# Designing a nanobody against a toxin-antitoxin repressor

The target is the cytotoxic translational repressor of a toxin-antitoxin stability system from unclassified Candidatus Omnitrophota.

Target sequence: MKRLAASKHFQKQLKKLPRKDQEKALHVLKEFLESLKAGTIAQGFGFKKLNGDKYEIRVDIRKRIVMKTDGGTLVCHVIGDHDEVKRYLRSYRNK

Starting nanobody, numbered sequentially: EVQLVESGGGLVQPGGSLRLSCTASGMISDYNIMGWYRQAPGNQRELAATIYSLGKKYYADSVKGRFTISRDKNTVYLQMNSLKPEDTAVYYCHLEPLISSSPSDDYWGQGTQVTVSS

The two are predicted to dock like this:
């Protein structure tokens, strides 16, 4: 798994964040992608499997990014805090 | 697709300066990273400097204080001062479209030679 993509919803969420948070998210995603390409995922990303085909990494103490696997690609679907992610996971499981 | 057009390489004496430029054209995502990698003969390609589309900059330790990266939209510049023989390499422009609806590969320029020699 060596590639990233982003849903249109994720891209829209990102544009609405304060610029400092956008920069932080981009930096974390860049470093995570480099780790994926190297075949080793560092513990500092908080990388973990959620339910189903979904995974998360942490951006900071509050925010995380939820990703779904699709043919060897991790697709970013949502960025948010615990409650936003929980709401997304409930909604997405019906799809 | 994206095309990268580089310029500015050449031969310079130690202590001299060069300015590289690279313009990206085509369909380029709003969130991307441009930068410069370099490769000396017999070595792996290594990062020299990057700049995010939002403006954040990163430098390899070996060039900090001597190289300055800057960006005007989809044109990236590398000002190289106090050049040393160790900076001799082919310099490659690089674009990574980090946030896109489809998976995208990195884009690379064809390279421009920088030679620092007496």
């Amino acid at each position: 798994m060596k590639r990233l993509a982003a849903s249109k919803h994720f891209q829209k969420q990102l544009k609405k964040l304060p610029r400092k948070d956008q920069e932080k998210a981009l930096h974390v995603l860049k470093e995570f992608l480099e780790s994926l390409k190297a075949g080793t995922i560092a513990q500092g990303f908080g990388f973990k499997k959620l339910n189903g085909d979904k995974y998360e990494i942490r951006v900071d103490i509050r925010k995380r990014i939820v990703m779904k696997t699709d043919g060897g690609t991790l697709v970013c679907h949502v960025i948010g805090d615990h409650d936003e992610v929980k709401r997304y996971l409930r909604s997405y499981r019906n799809k | 697709e994206v095309q990268l057009v580089e310029s500015g390489g050449g031969l310079v004496q130690p202590g001299g300066s060069l300015r590289l430029s690279c313009t990206a054209s085509g369909m380029i995502s709003d969130y991307n990273i441009m930068g410069w990698y370099r490769q000396a003969p017999g070595n792996q390609r290594e990062l020299a400097a990057t700049i995010y589309s939002l403006g954040k900059k990163y430098y390899a330790d070996s060039v900090k204080g001597r190289f300055t990266i800057s960006r005007d939209k989809n044109t990236v510049y590398l000002q190289m001062n106090s050049l040393k023989p160790e900076d001799t390499a082919v310099y490659y422009c690089h674009l990574e479209p980090l946030i896109s609806s489809s998976p995208s590969d990195d884009y690379w320029g064809q390279g421009t030679q920088v030679t620092v020699s007496s």

All structures and binding outcomes here are computed predictions, not laboratory measurements.

## Y31A

Problem: What happens when alanine replaces the binder's Y31 in CDR1?

Solution: Y31A is predicted to destabilize the complex severely. The tyrosine rests against the target's L14, K15, Q22 and L26 and hydrogen-bonds to Q22. With alanine, no reliable pose emerges, probably because a methyl group can neither cover that surface nor supply the bond.

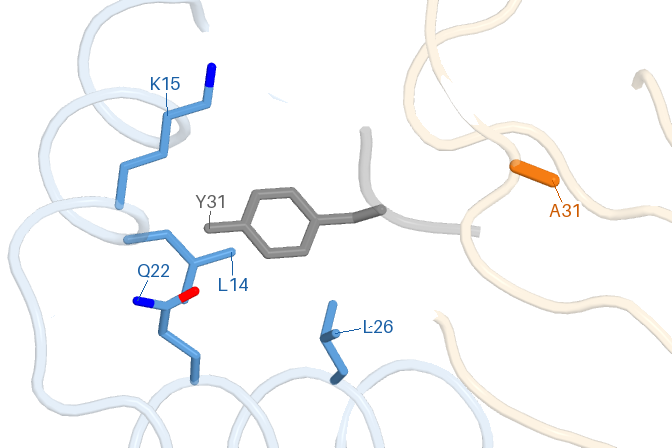
Y31A laid onto the earlier pose, with the old side chain gray, the new one orange and target residues L14, K15, Q22 and L26 blue. The close-ups each come from a single predicted structure, whose polar contacts are dashed; the text follows the consensus of the predictions, so the two can differ.

## L98P

Problem: How does proline fare at position 98 in CDR3?

Solution: L98P brings a large predicted loss. Leucine lies along the target's helical L26, L29 and K30, whereas the candidate has no dependable placement. Proline likely shortens this hydrophobic reach and constrains the loop.

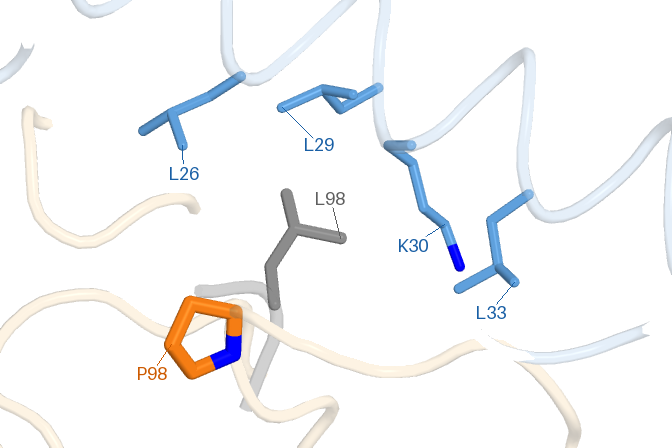
L98P laid onto the earlier pose, beside target L26, L29, K30 and L33.

## S101D

Problem: What does a negative charge do at CDR3 position 101?

Solution: S101D leaves predicted binding about the same. Aspartate keeps serine's hydrogen bond to the target's Q11 and adds packing and a salt bridge with target K8. The cost of shedding water may offset the new charge pair. The starting design remains the incumbent.

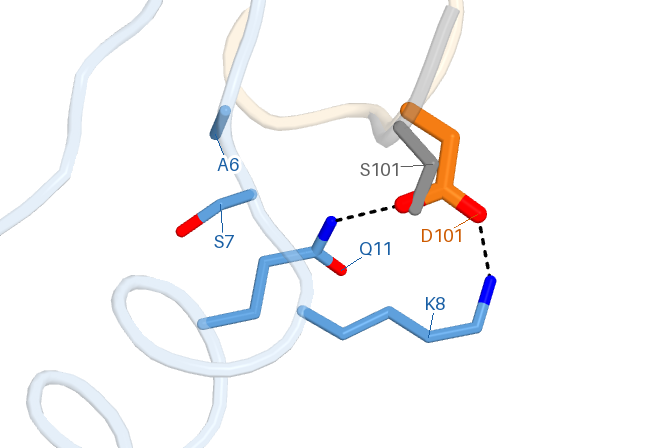
S101D near target A6, S7, K8 and Q11.

## I99V

Problem: What follows from trimming one carbon off CDR3's I99?

Solution: With I99V, the modelled interface improves. Isoleucine touches the target's Q11, L14 and L26, while valine sits against F10 and L14. Elsewhere, the binder's Y52 loses its hydrogen bond to target H27. The smaller branched side chain may fit this hydrophobic patch more comfortably. This candidate becomes the incumbent.

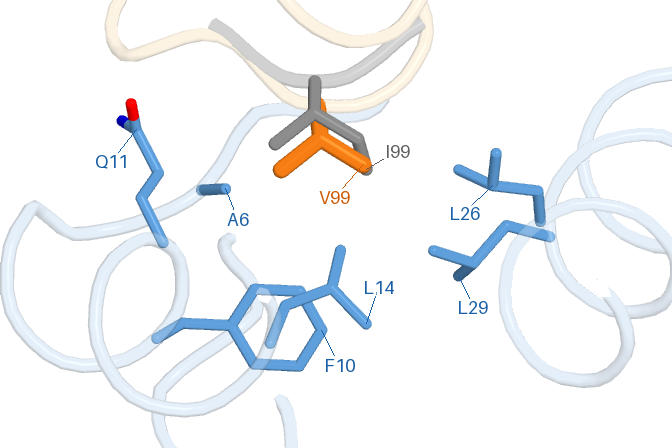
I99V among target A6, F10, Q11, L14, L26 and L29.

## Y31I

Problem: How does isoleucine compare with tyrosine at binder position 31?

Solution: Y31I is expected to be a much weaker binder. Tyrosine's contacts with target L14, K15, Q22 and L26 give way to an uncertain pose. Taken with Y31A, this suggests that hydrophobicity alone is insufficient, and that the broad ring, its hydroxyl or both matter.

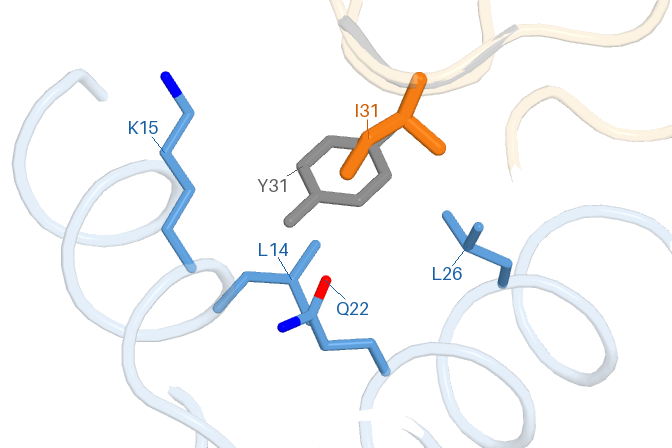
Y31I laid onto the earlier pose, beside target L14, K15, Q22 and L26.

## S101N

Problem: What does a neutral amide do at binder position 101?

Solution: S101N makes little predicted difference. Asparagine preserves the hydrogen bond to target Q11 and leans on K8, while the binder's V99 also picks up Q11. Serine, aspartate and asparagine all make that bond and fare alike, so reaching K8 seems to add little. The incumbent keeps serine.

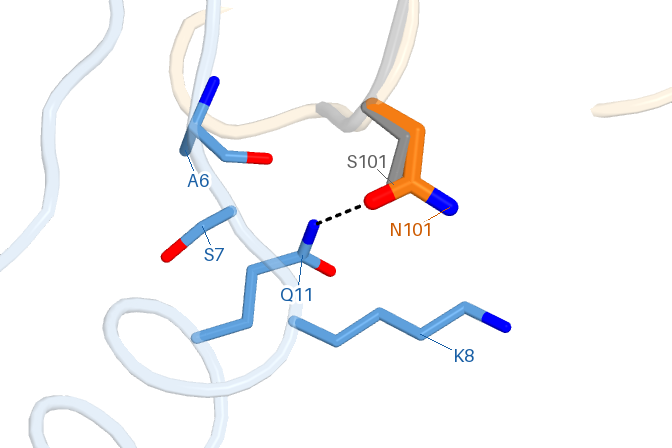
S101N near target A6, S7, K8 and Q11.

## Y52K

Problem: How does the complex respond to lysine at CDR2 position 52?

Solution: Y52K is predicted to diminish binding sharply. The incumbent's tyrosine lies against the target's L26 and K30, but the candidate cannot be placed with confidence. Lysine removes a flat packing surface and may be repelled by K30.

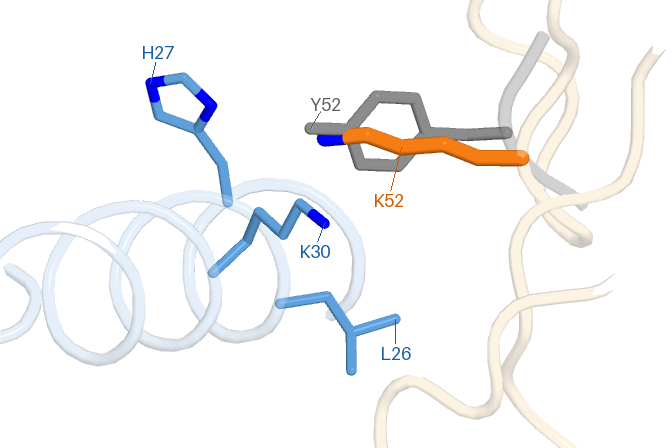
Y52K with target L26, H27 and K30.

## P103D

Problem: What happens when aspartate replaces CDR3's P103?

Solution: The modelled interface deteriorates greatly with P103D. Proline nestles against R3 and T73 in the target's strands. Aspartate could in principle pair with R3, yet no convincing pose forms. Proline's rigidity may be what holds this stretch of loop in shape.

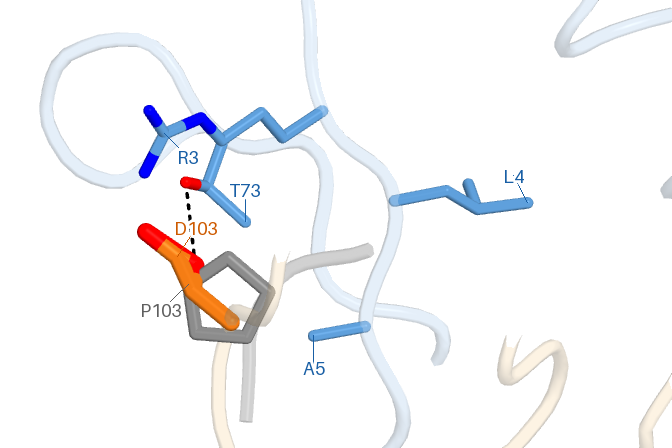
P103D with target R3, L4, A5 and T73.

## D30T and P103E

Problem: What comes of pairing threonine at CDR1 position 30 with glutamate at CDR3 position 103?

Solution: D30T with P103E gives a large predicted loss. Threonine only grazes the target's K15, where aspartate forms a salt bridge. Glutamate keeps contact with target R3 and gains a salt bridge to it, but leaves T73. The result echoes P103D, although the two replacements' effects cannot be separated.

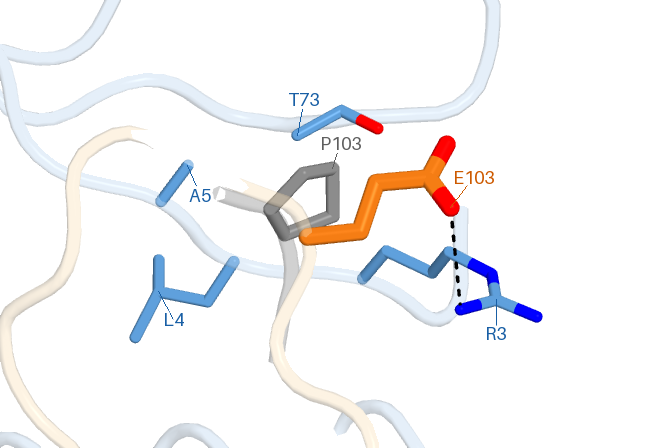
P103E with target R3, L4, A5 and T73.

## L54P

Problem: How does proline fare at CDR2 position 54?

Solution: L54P is predicted to destabilize the complex badly. Leucine touches the target's R19, Q22, E23 and L26, and its backbone hydrogen-bonds to R19. Proline holds no consistent contact with the target, plausibly because it is shorter and reshapes the turn.

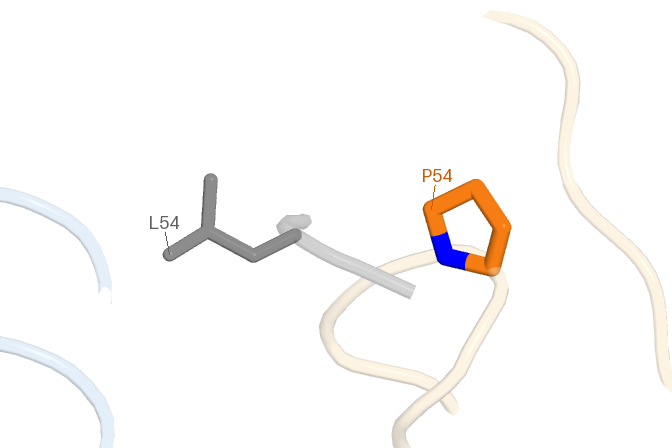
L54P, with the old binder laid onto the new pose.

## I33K and S100P

Problem: What do lysine at CDR1 position 33 and proline at CDR3 position 100 do together?

Solution: The I33K and S100P candidate is expected to bind far more weakly. In the incumbent, I33 rests on target K30, and S100 shares a backbone hydrogen bond with target A6. The candidate's pose is unresolved. Lysine could repel K30 and proline could disrupt the backbone pairing, so either may be responsible.

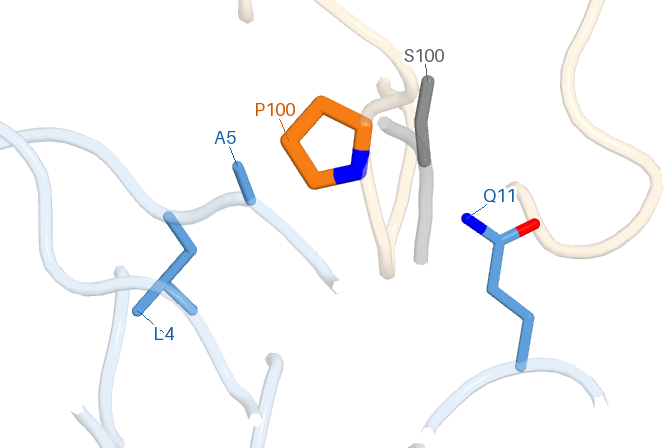
S100P laid onto the earlier pose, beside target L4, A5 and Q11.

## S101Y and P103D

Problem: What happens when S101Y accompanies P103D in CDR3?

Solution: This pair is predicted to diminish binding greatly. No trustworthy pose replaces the one in which S101 bonds to target Q11 and P103 touches target R3 and T73. Since P103D alone produces a large predicted loss, we learn little about tyrosine at 101.

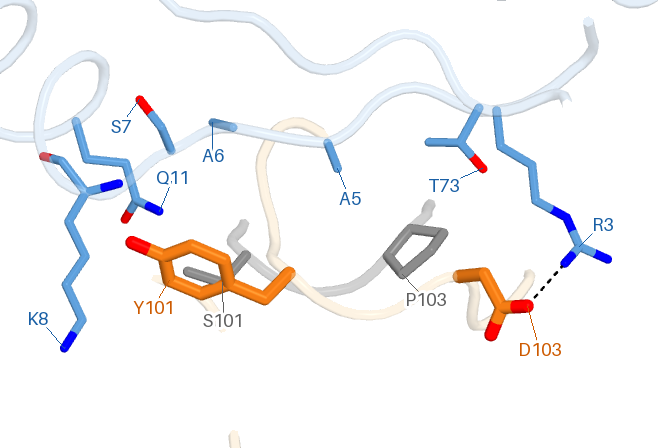
S101Y and P103D with target R3, A5, A6, S7, K8, Q11 and T73.

## D30F and I33R

Problem: How does CDR1 respond to phenylalanine at 30 and arginine at 33?

Solution: With D30F and I33R, the modelled interface deteriorates drastically, and the binder's placement becomes uncertain. Phenylalanine cannot reproduce aspartate's salt bridge to target K15. Arginine puts a positive charge where isoleucine meets target K30. Both are plausible causes, but neither is tested alone.

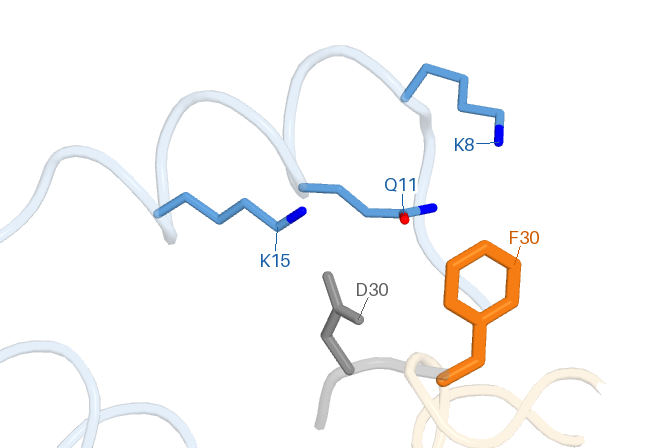
D30F laid onto the earlier pose, beside target K8, Q11 and K15.

## S104A

Problem: What does removing the hydroxyl from CDR3's S104 do?

Solution: S104A leaves the modelled interface about as good as before. Serine's backbone hydrogen-bonds to target R3 and to the backbone of L4, while its side chain also bonds to L4's backbone and touches target L33. Alanine retains only the backbone pairing with L4.

Elsewhere, the binder's V99 gains contact with target Q11, and its Y31 loses packing against target Q22. The hydroxyl appears dispensable, but the incumbent stays unchanged.

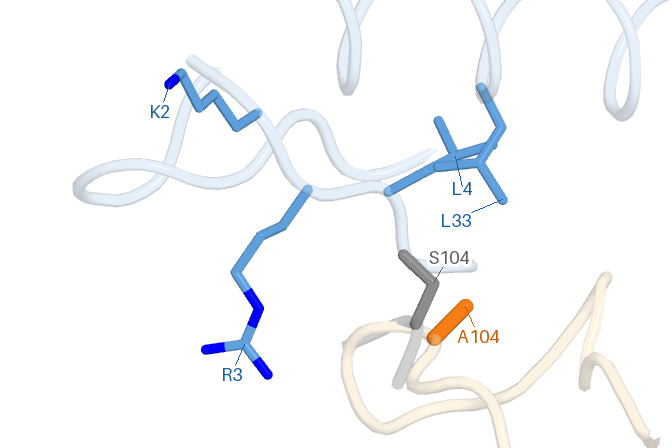
S104A with target K2, R3, L4 and L33.

## K56S and D105N

Problem: What comes of neutralizing both K56 in CDR2 and D105 in CDR3?

Solution: K56S with D105N is predicted to boost binding. Lysine has no persistent target contact, and serine just brushes the target's E23. Asparagine gives up aspartate's salt bridge to target R3 and only skims that residue. These contacts do not explain the gain, and neither replacement can be credited alone. Both join I99V in the new incumbent.

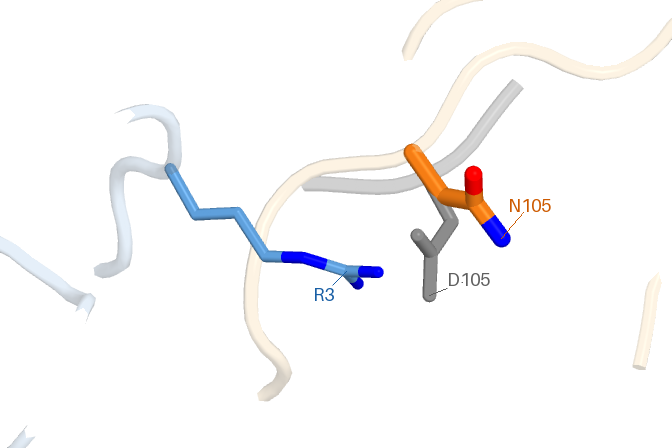
D105N beside target R3.

## S104D

Problem: How does aspartate fare at binder position 104?

Solution: S104D causes a large predicted loss. Aspartate keeps the backbone pairing with target L4 and the contact with target L33, but loses serine's other hydrogen bonds and its packing on L4. Elsewhere, the binder's D30 gains packing on target K15, and its E96 shifts its packing from target L33 to K30.

Alanine loses the same hydrogen bonds without a predicted penalty. The likelier problem is therefore a larger, charged group beside the target's backbone and hydrophobic L33.

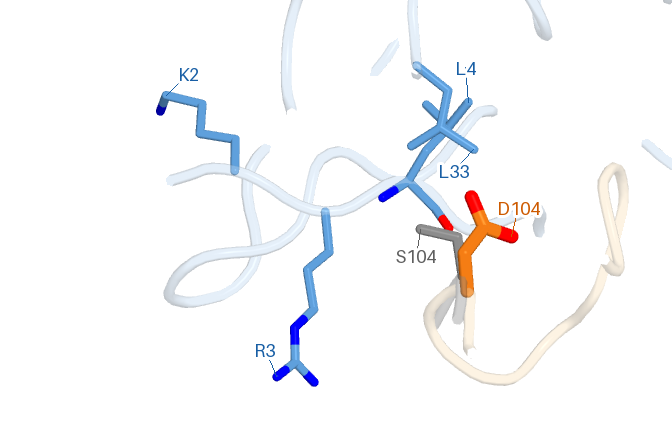
S104D with target K2, R3, L4 and L33.

## What the target wants from a binder

The best design carries K56S, I99V and D105N. It has a confidently modelled interface and is expected to be a stronger binder than the starting nanobody.

Final sequence: EVQLVESGGGLVQPGGSLRLSCTASGMISDYNIMGWYRQAPGNQRELAATIYSLGSKYYADSVKGRFTISRDKNTVYLQMNSLKPEDTAVYYCHLEPLVSSSPSNDYWGQGTQVTVSS

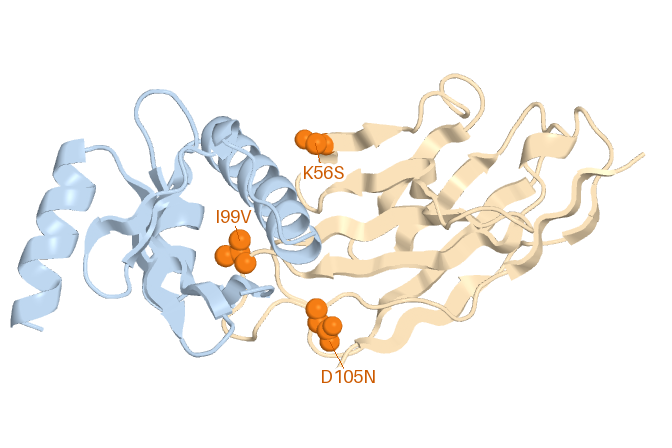
The whole final complex, with the target pale blue, the binder pale orange and side chains that differ from the start as orange spheres.

Against the target's helices, the predictions favor tyrosines at binder positions 31 and 52 and leucines at 54 and 98, all touching target L26. Both tyrosines also hydrogen-bond in the final model, to target Q22 and H27 respectively. Beside target F10 and L14, they prefer valine to isoleucine at binder position 99.

Along the target's strand, they favor proline at binder position 103 and a small, uncharged residue at 104, whose backbone pairs with target L4. Binder position 101 accepts serine, aspartate or asparagine, each bonding to target Q11.

The binder's D30, E96 and D106 form salt bridges with target lysines, its I33 rests on target K30, and its S100 pairs with the backbone of target A6. The predictions support keeping these, though none is tested alone.

They disfavor alanine or isoleucine at binder position 31, proline at 54 or 98, lysine at 52, aspartate at 103 or 104 and, less certainly, positive charge at 33. An extra salt bridge is no guarantee of a predicted gain on this target, where shape and packing appear to matter more.